# Fitting a minibinder to Immunity protein 19

A phenylalanine sits on a short loop between helices of Immunity protein 19 from Flavobacterium, offering a binder a greasy ring with acidic neighbours. Here a 78-residue minibinder is altered against that site. All structures and binding outcomes are computer predictions, and none comes from an experiment.

Target: MIESILEFEENNEFEEAFNAYKNLYSKQNLDYVIWKHFFFFLWISIEDAPKEFREKIDLNKELVNMLSDGKRNFSELAEFNFIAGYTVTLFPYEFGDFDILEKQGKEMLLKATLIEPENIIYKMVHLGDLPNVNRKEYEKAVIAAKPIVQKKFNGNGFLNKYFKHVLTRKI

Starting binder: MTKRELVRKLRAKAKELVKEEMKKLGEEPVPSPYINFEVTDDGILTIKAKFKLTLDEEEKVTEAVKEMVKEELEELSQ

In silico complex, binder last:
Amino acid sequence: MIESILEFEENNEFEEAFNAYKNLYSKQNLDYVIWKHFFFFLWISIEDAPKEFREKIDLNKELVNMLSDGKRNFSELAEFNFIAGYTVTLFPYEFGDFDILEKQGKEMLLKATLIEPENIIYKMVHLGDLPNVNRKEYEKAVIAAKPIVQKKFNGNGFLNKYFKHVLTRKI
Amino acid sequence: MTKRELVRKLRAKAKELVKEEMKKLGEEPVPSPYINFEVTDDGILTIKAKFKLTLDEEEKVTEAVKEMVKEELEELSQ
Repeated sequence: MIESILEFEENNEFEEAFNAYKNLYSKQNLDYVIWKHFFFFLWISIEDAPKEFREKIDLNKELVNMLSDGKRNFSELAEFNFIAGYTVTLFPYEFGDFDILEKQGKEMLLKATLIEPENIIYKMVHLGDLPNVNRKEYEKAVIAAKPIVQKKFNGNGFLNKYFKHVLTRKI
Repeated sequence: MTKRELVRKLRAKAKELVKEEMKKLGEEPVPSPYINFEVTDDGILTIKAKFKLTLDEEEKVTEAVKEMVKEELEELSQ
């Protein structure tokens, strides 16, 4: 089910992936795994999808609606707060007012660390985002997180490929 | 132009610059946006980028993006 949609993503079949996600999500809108992959597909598509696809779909509207759904249904999940917080913090303008949304994204990233305080991935991101980075603590987290990132994001699709790349950091 | 439209335009240019900088460092660029901007009357206040880079390399790439943005904003004001 989700794996076949991830194959569409691997083949850059954006319209096929969108249609499959829309159909699957309409039937199972409380399934977090479906939500996270569909949300992230939309986020990637805003800049990486072909012009023809971007002209057919109001991707910003879909993305904002998916964030709203996620906040309503999954706000107590550490991973939801991390993934959504990461995307919101990185591109606040895609979701609304920069100051408001950047603050919300940072609060969501912090919430992920509070829900799972031993999660080295969330700790690494938090440490790396501090104004005055503690280089020793950050680099220690980077080393410790590396095998965990590789295992966690080993699957197919845009979400796994993206986070495997940006969370496998160097010292 | 709106702040969103300006940020999207600057991100498109920044994405290409970052691809070139990452190639110089031997890294494959990500396929998705990874740079944001806050745009004020004084220009760009915030640039955030997360890459498969060291902290020092991230700083160098960020400074290159800041210079490109500064040049683009000056050109648009003409």

At the start, the binder's R11, P33 and N36 touch that ring, the target's F91. The binder's first helix forms salt bridges with target E47, D48 and E94, while its 50–56 stretch reaches target R135 and the target's tail. Each trial makes replacements in the incumbent, the best design so far.

## The loops and the first strand

Trial 1: What does P33->R do in the loop after the first helix?

Result: Predicted binding is about the same, so proline stays. Arginine adds salt bridges to target E47 and E94, but the pose shifts and binder R8 and R11 lose theirs to E94. The gains and losses may cancel.

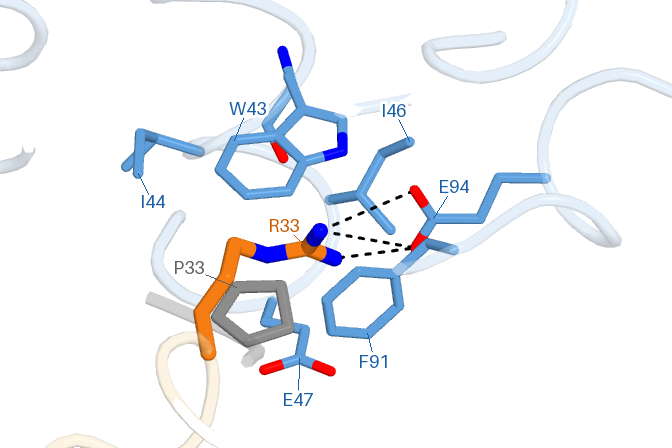
P33->R, with the old side chain gray, the new one orange and target residues, including W43, E47, F91 and E94, blue. Dashes in these pictures mark polar contacts in a single prediction; the text goes by what most predictions agree on, which may be fewer bonds.

Trial 2: How does the loop pair I35->W + F51->L fare?

Result: Predicted binding holds level, and neither is kept. Both positions only graze the target before and after, 35 near target F91 and 51 near target R169.

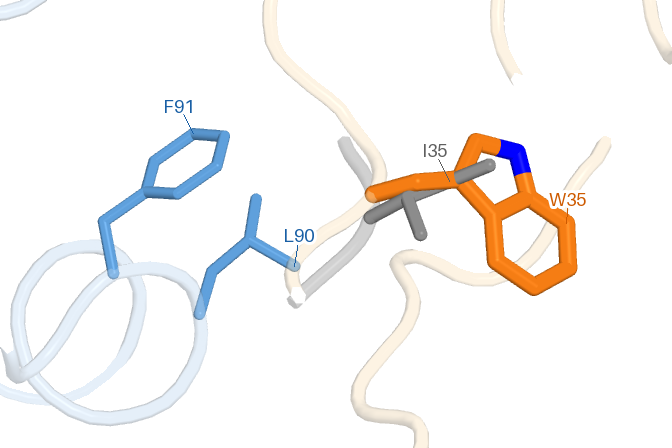
I35->W beside target L90 and F91.

Trial 3: What about F51->L + T54->F?

Result: The pair is predicted to diminish binding. Binder T54 rests against target K170 and I171, but the variant cannot be placed reliably, leaving no new contacts to interpret.

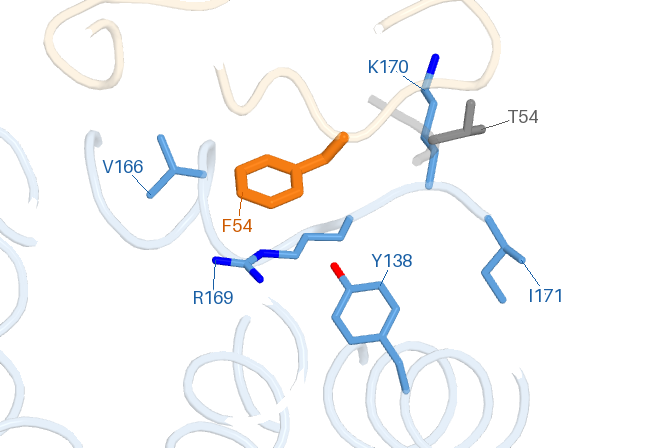
T54->F with target Y138, R169, K170 and I171.

Trial 4: What follows from two aromatic rings, P33->H + E38->W?

Result: Predicted binding barely moves, and the incumbent stands. Histidine hydrogen-bonds to the backbone of target W43, while tryptophan, on the first strand, spreads across target T89, F98, E102 and K106. The pose shifts, however, and binder K15 loses its salt bridge to target D48.

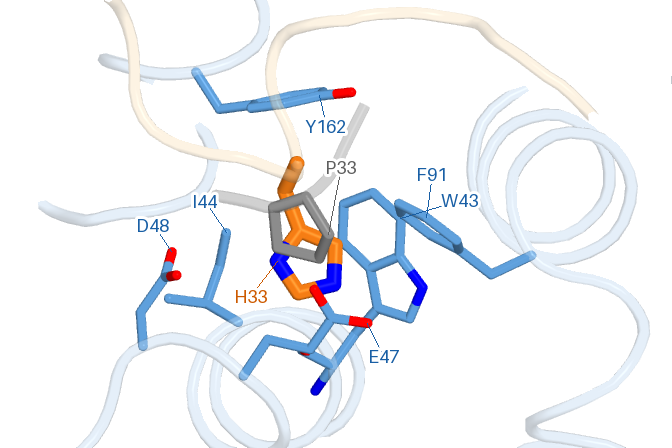
P33->H among target W43, I44, E47, F91 and Y162.

Trial 5: How does E38->R + K52->G compare?

Result: It is predicted to boost binding and becomes the incumbent. Position 38 still touches target F98, but a like-charge encounter with target D99 becomes a salt bridge. Glycine gives up the lysine's packing against target H165 and T168. The charge reversal is a plausible cause, though it is not tested alone.

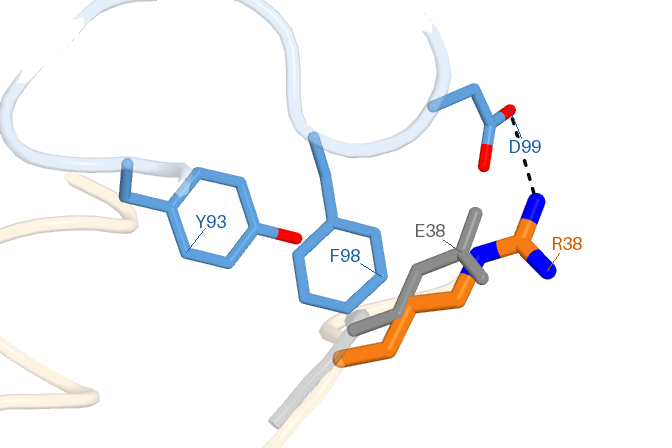
E38->R near target Y93, F98 and D99.

## Charged positions around the interface

Trial 6: What happens with R11->I + E27->D, in the first helix and the following loop?

Result: This variant is predicted to bind more weakly. Aspartate preserves the salt bridge to target K170. Isoleucine still touches target F91 but cannot pair with target E47, which may explain the decline.

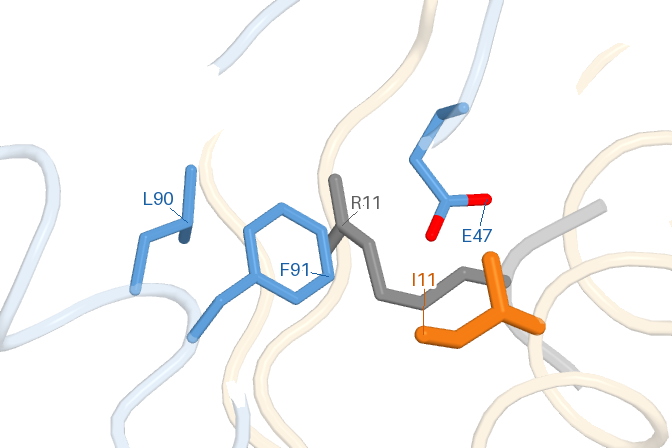
R11->I facing target E47, L90 and F91.

Trial 7: Where does F37->W + K50->E lead?

Result: It is predicted to diminish binding. Strand position 37 stays marginal. Loop position 50 trades packing against target G128 and R169 for a salt bridge to R169 and a hydrogen bond to target Y86. These attractive-looking contacts do not explain the loss.

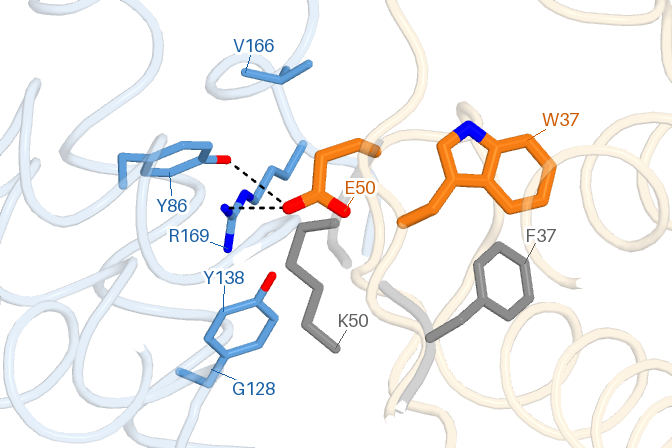
F37->W + K50->E, with target Y86, G128 and R169.

Trial 8: What is the effect of P31->E + R38->M?

Result: The design is predicted to bind more weakly. Loop position 31 has no lasting contact either way. Methionine loses arginine's hold on target F98 and D99 and the pose shifts, consistent with a useful role for positive charge here.

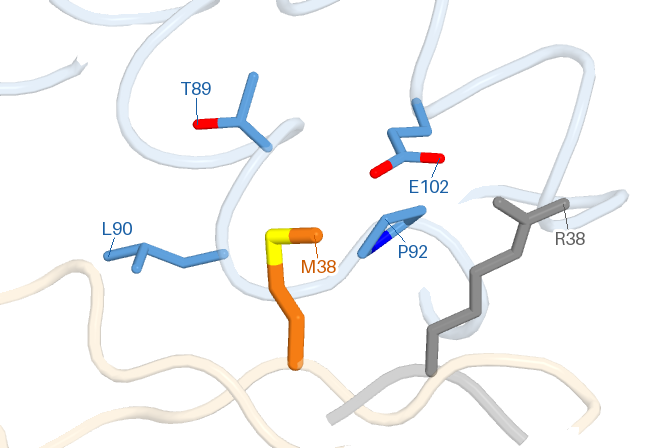
R38->M near target T89, L90, P92 and E102, with the old binder laid onto the new pose.

Trial 9: Does G52->D make a difference?

Result: Predicted binding is essentially unchanged, so glycine remains. Both residues merely brush the target around H165 and T168–K170.

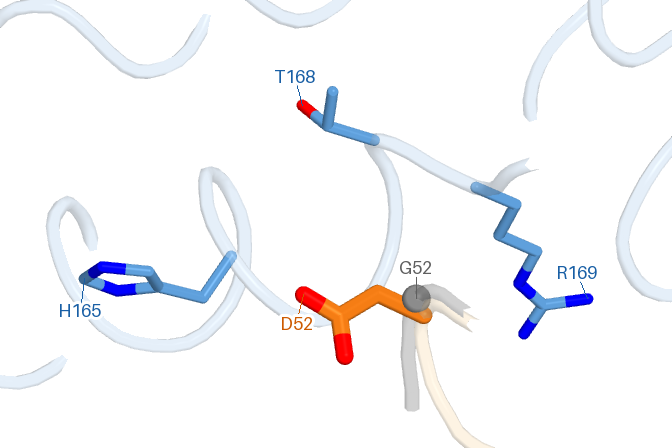
G52->D beside target H165, T168 and R169.

Trial 10: What about K3->F + D56->S, one in each helix?

Result: Together they are predicted to diminish binding. Phenylalanine touches target Y93 as lysine does, but serine drops the salt bridge to target R135. Binder R4 also loses contacts, so either replacement could be responsible.

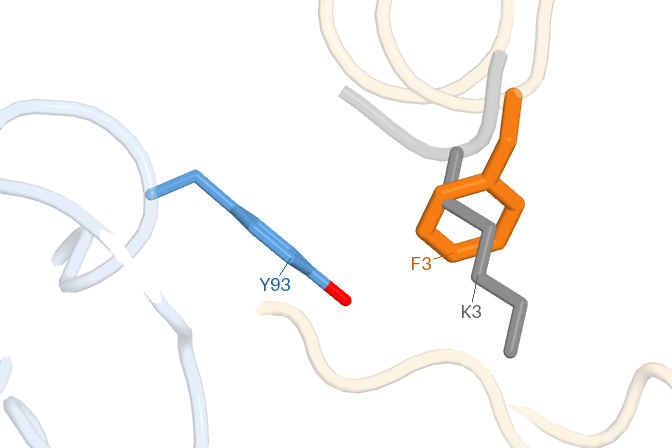
K3->F at target Y93, with the old binder overlaid on the new pose.

## The second strand and the wider interface

Trial 11: What does A49->K do in the loop after the second strand?

Result: The design is predicted to bind more tightly and takes over as incumbent. Alanine has no stable contact, whereas lysine lies against target Y86 and L90, hydrogen-bonds to T89 and forms a salt bridge with D129. Its long hydrocarbon stem and charged tip appear to suit this mixed patch.

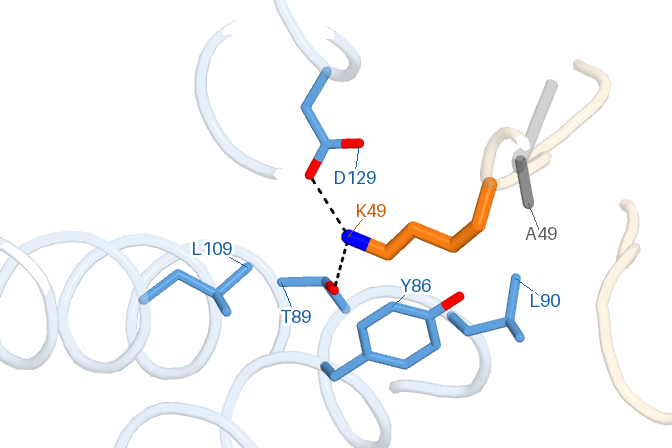
A49->K among target Y86, T89, L90 and D129.

Trial 12: How does R38->Y + K49->I fare?

Result: It is predicted to bind far more weakly. Tyrosine touches target Y93 and F98 and hydrogen-bonds to E102, while isoleucine finds no steady partner. Losing the salt bridges to both target D99 and D129 probably outweighs the new contacts.

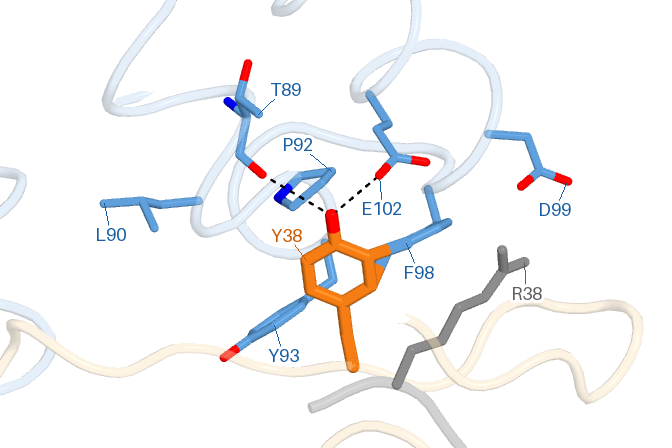
R38->Y with target Y93, F98, D99 and E102.

Trial 13: What comes of K23->R in the first helix?

Result: It is predicted to diminish binding. Neither side chain holds a target contact, so there is no direct explanation. Elsewhere, binder K50 and F51 lose contacts with target Y138, R169 and V166.

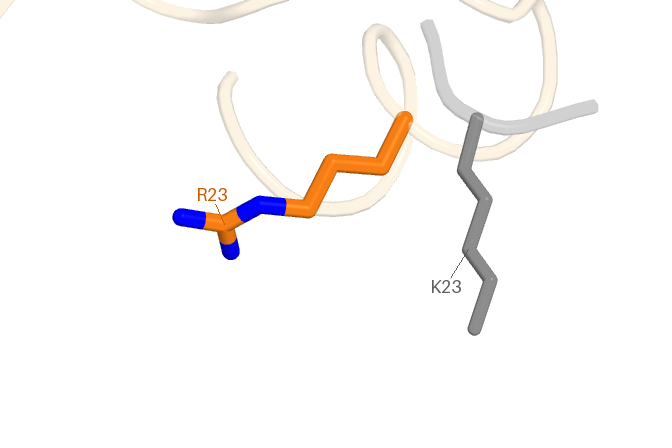
K23->R, with no target residue near enough to draw.

Trial 14: What about P33->N + K50->V, in separate loops?

Result: The pair is predicted to diminish binding sharply. The pose shifts, asparagine gives up proline's packing against target W43, E47 and F91, and valine retains none of lysine's contacts with target G128, Y138 and R169. Either loss could matter.

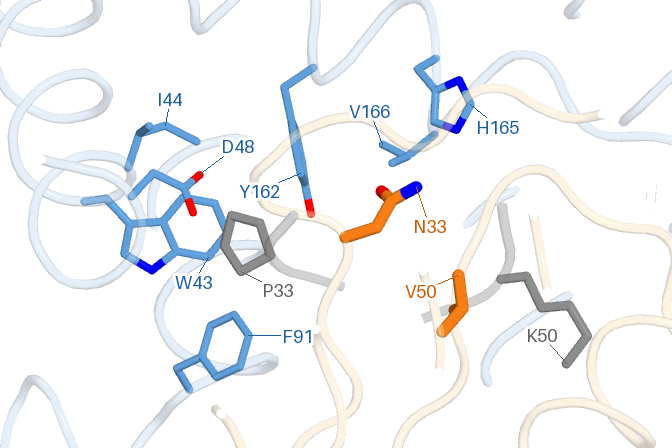
P33->N + K50->V, with target W43, F91, Y162 and V166.

Trial 15: How does K49->Y compare?

Result: The variant is predicted to bind more weakly. Tyrosine keeps contact with target L90 but not Y86, T89 or D129, suggesting that bulk cannot stand in for lysine's flexible reach and charge.

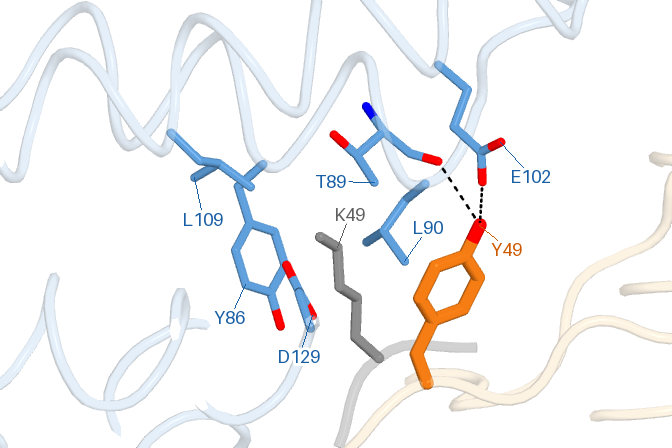
K49->Y near target Y86, T89, L90 and D129.

Trial 16: What happens with S32->P + I47->V?

Result: The pair is predicted to boost binding and is carried forward. Proline forfeits serine's hydrogen bond to target D48, while valine, on the second strand, keeps contact with target L90 and F98. Nearby, binder Y34 gains packing against target W43. Proline may favor a useful loop shape, but the two effects cannot be separated.

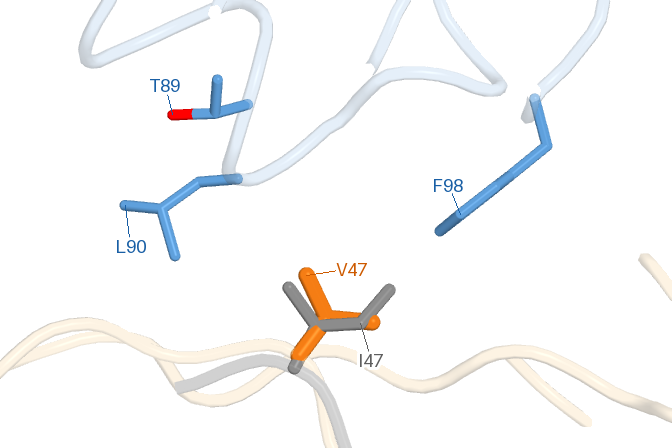
I47->V beside target T89, L90 and F98.

## The loop along the target's tail

Trial 17: Where does K50->D + T54->F lead?

Result: The design is predicted to bind much more weakly. Position 50 leaves target G128, Y138 and R169 for hydrogen bonds to Y86 and Y162, and position 54 keeps target K170 but loses I171. Binder K49 also loses its hydrogen bond to target T89, suggesting a disturbance along the loop.

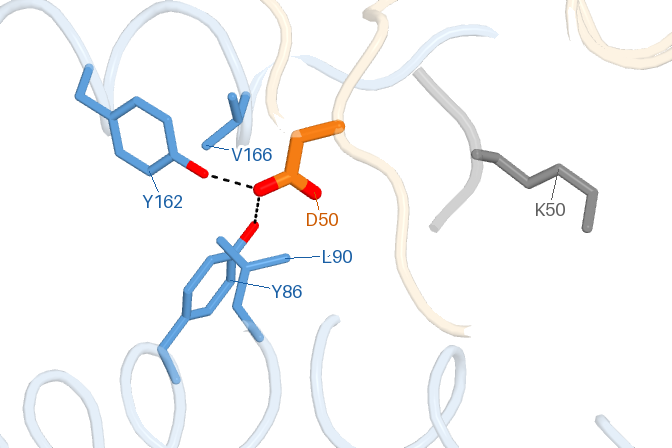
K50->D with target Y86, L90, Y162 and V166, the old binder superimposed on the new pose.

Trial 18: What does L53->V change?

Result: It is predicted to diminish binding. Both side chains only skim target K170, so the cause may be indirect: binder Y34 loses target W43 and I44, although binder P33 gains contacts nearby.

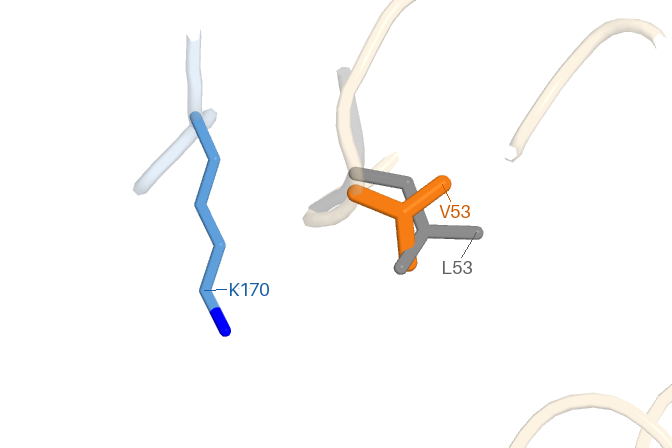
L53->V next to target K170.

## The whole interface

The best design comes from trial 16 and carries S32->P + E38->R + I47->V + A49->K + K52->G. It is predicted to bind far more tightly than the start, with a confidently modelled interface.

Final binder: MTKRELVRKLRAKAKELVKEEMKKLGEEPVPPPYINFRVTDDGILTVKKKFGLTLDEEEKVTEAVKEMVKEELEELSQ

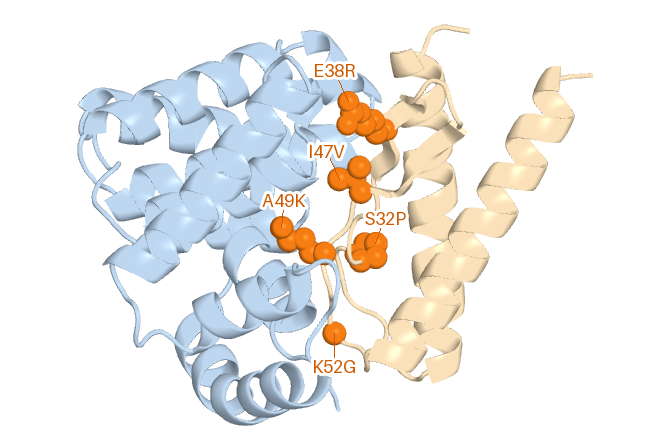
The final complex, with the target pale blue, the binder pale orange and side chains that differ from the start as orange spheres.

The predictions favor long, positive side chains that lie across the target's hydrophobic surface and end at an acid. The clearest case is binder K49, spanning target Y86, L90 and D129. Binder R38, at target F98 and D99, and binder R11, at target F91 and E47, fit the same pattern, though their evidence comes from paired replacements.

Around these, the favored design packs binder Y34 against target W43 and F91, and a compact hydrophobic residue at 47 against target L90 and F98. It retains binder K50 by target G128, T54 against the target's tail and D56 opposite target R135. Binder position 52 accepts glycine or aspartate.

The predictions disfavor alanine or tyrosine at binder position 49 and, in the pairs tried, isoleucine at 49, acids or valine at 50, and phenylalanine at 54. They also favor leaving binder K23 and L53 alone, a reminder that a conservative replacement can matter even where the target is hardly within reach.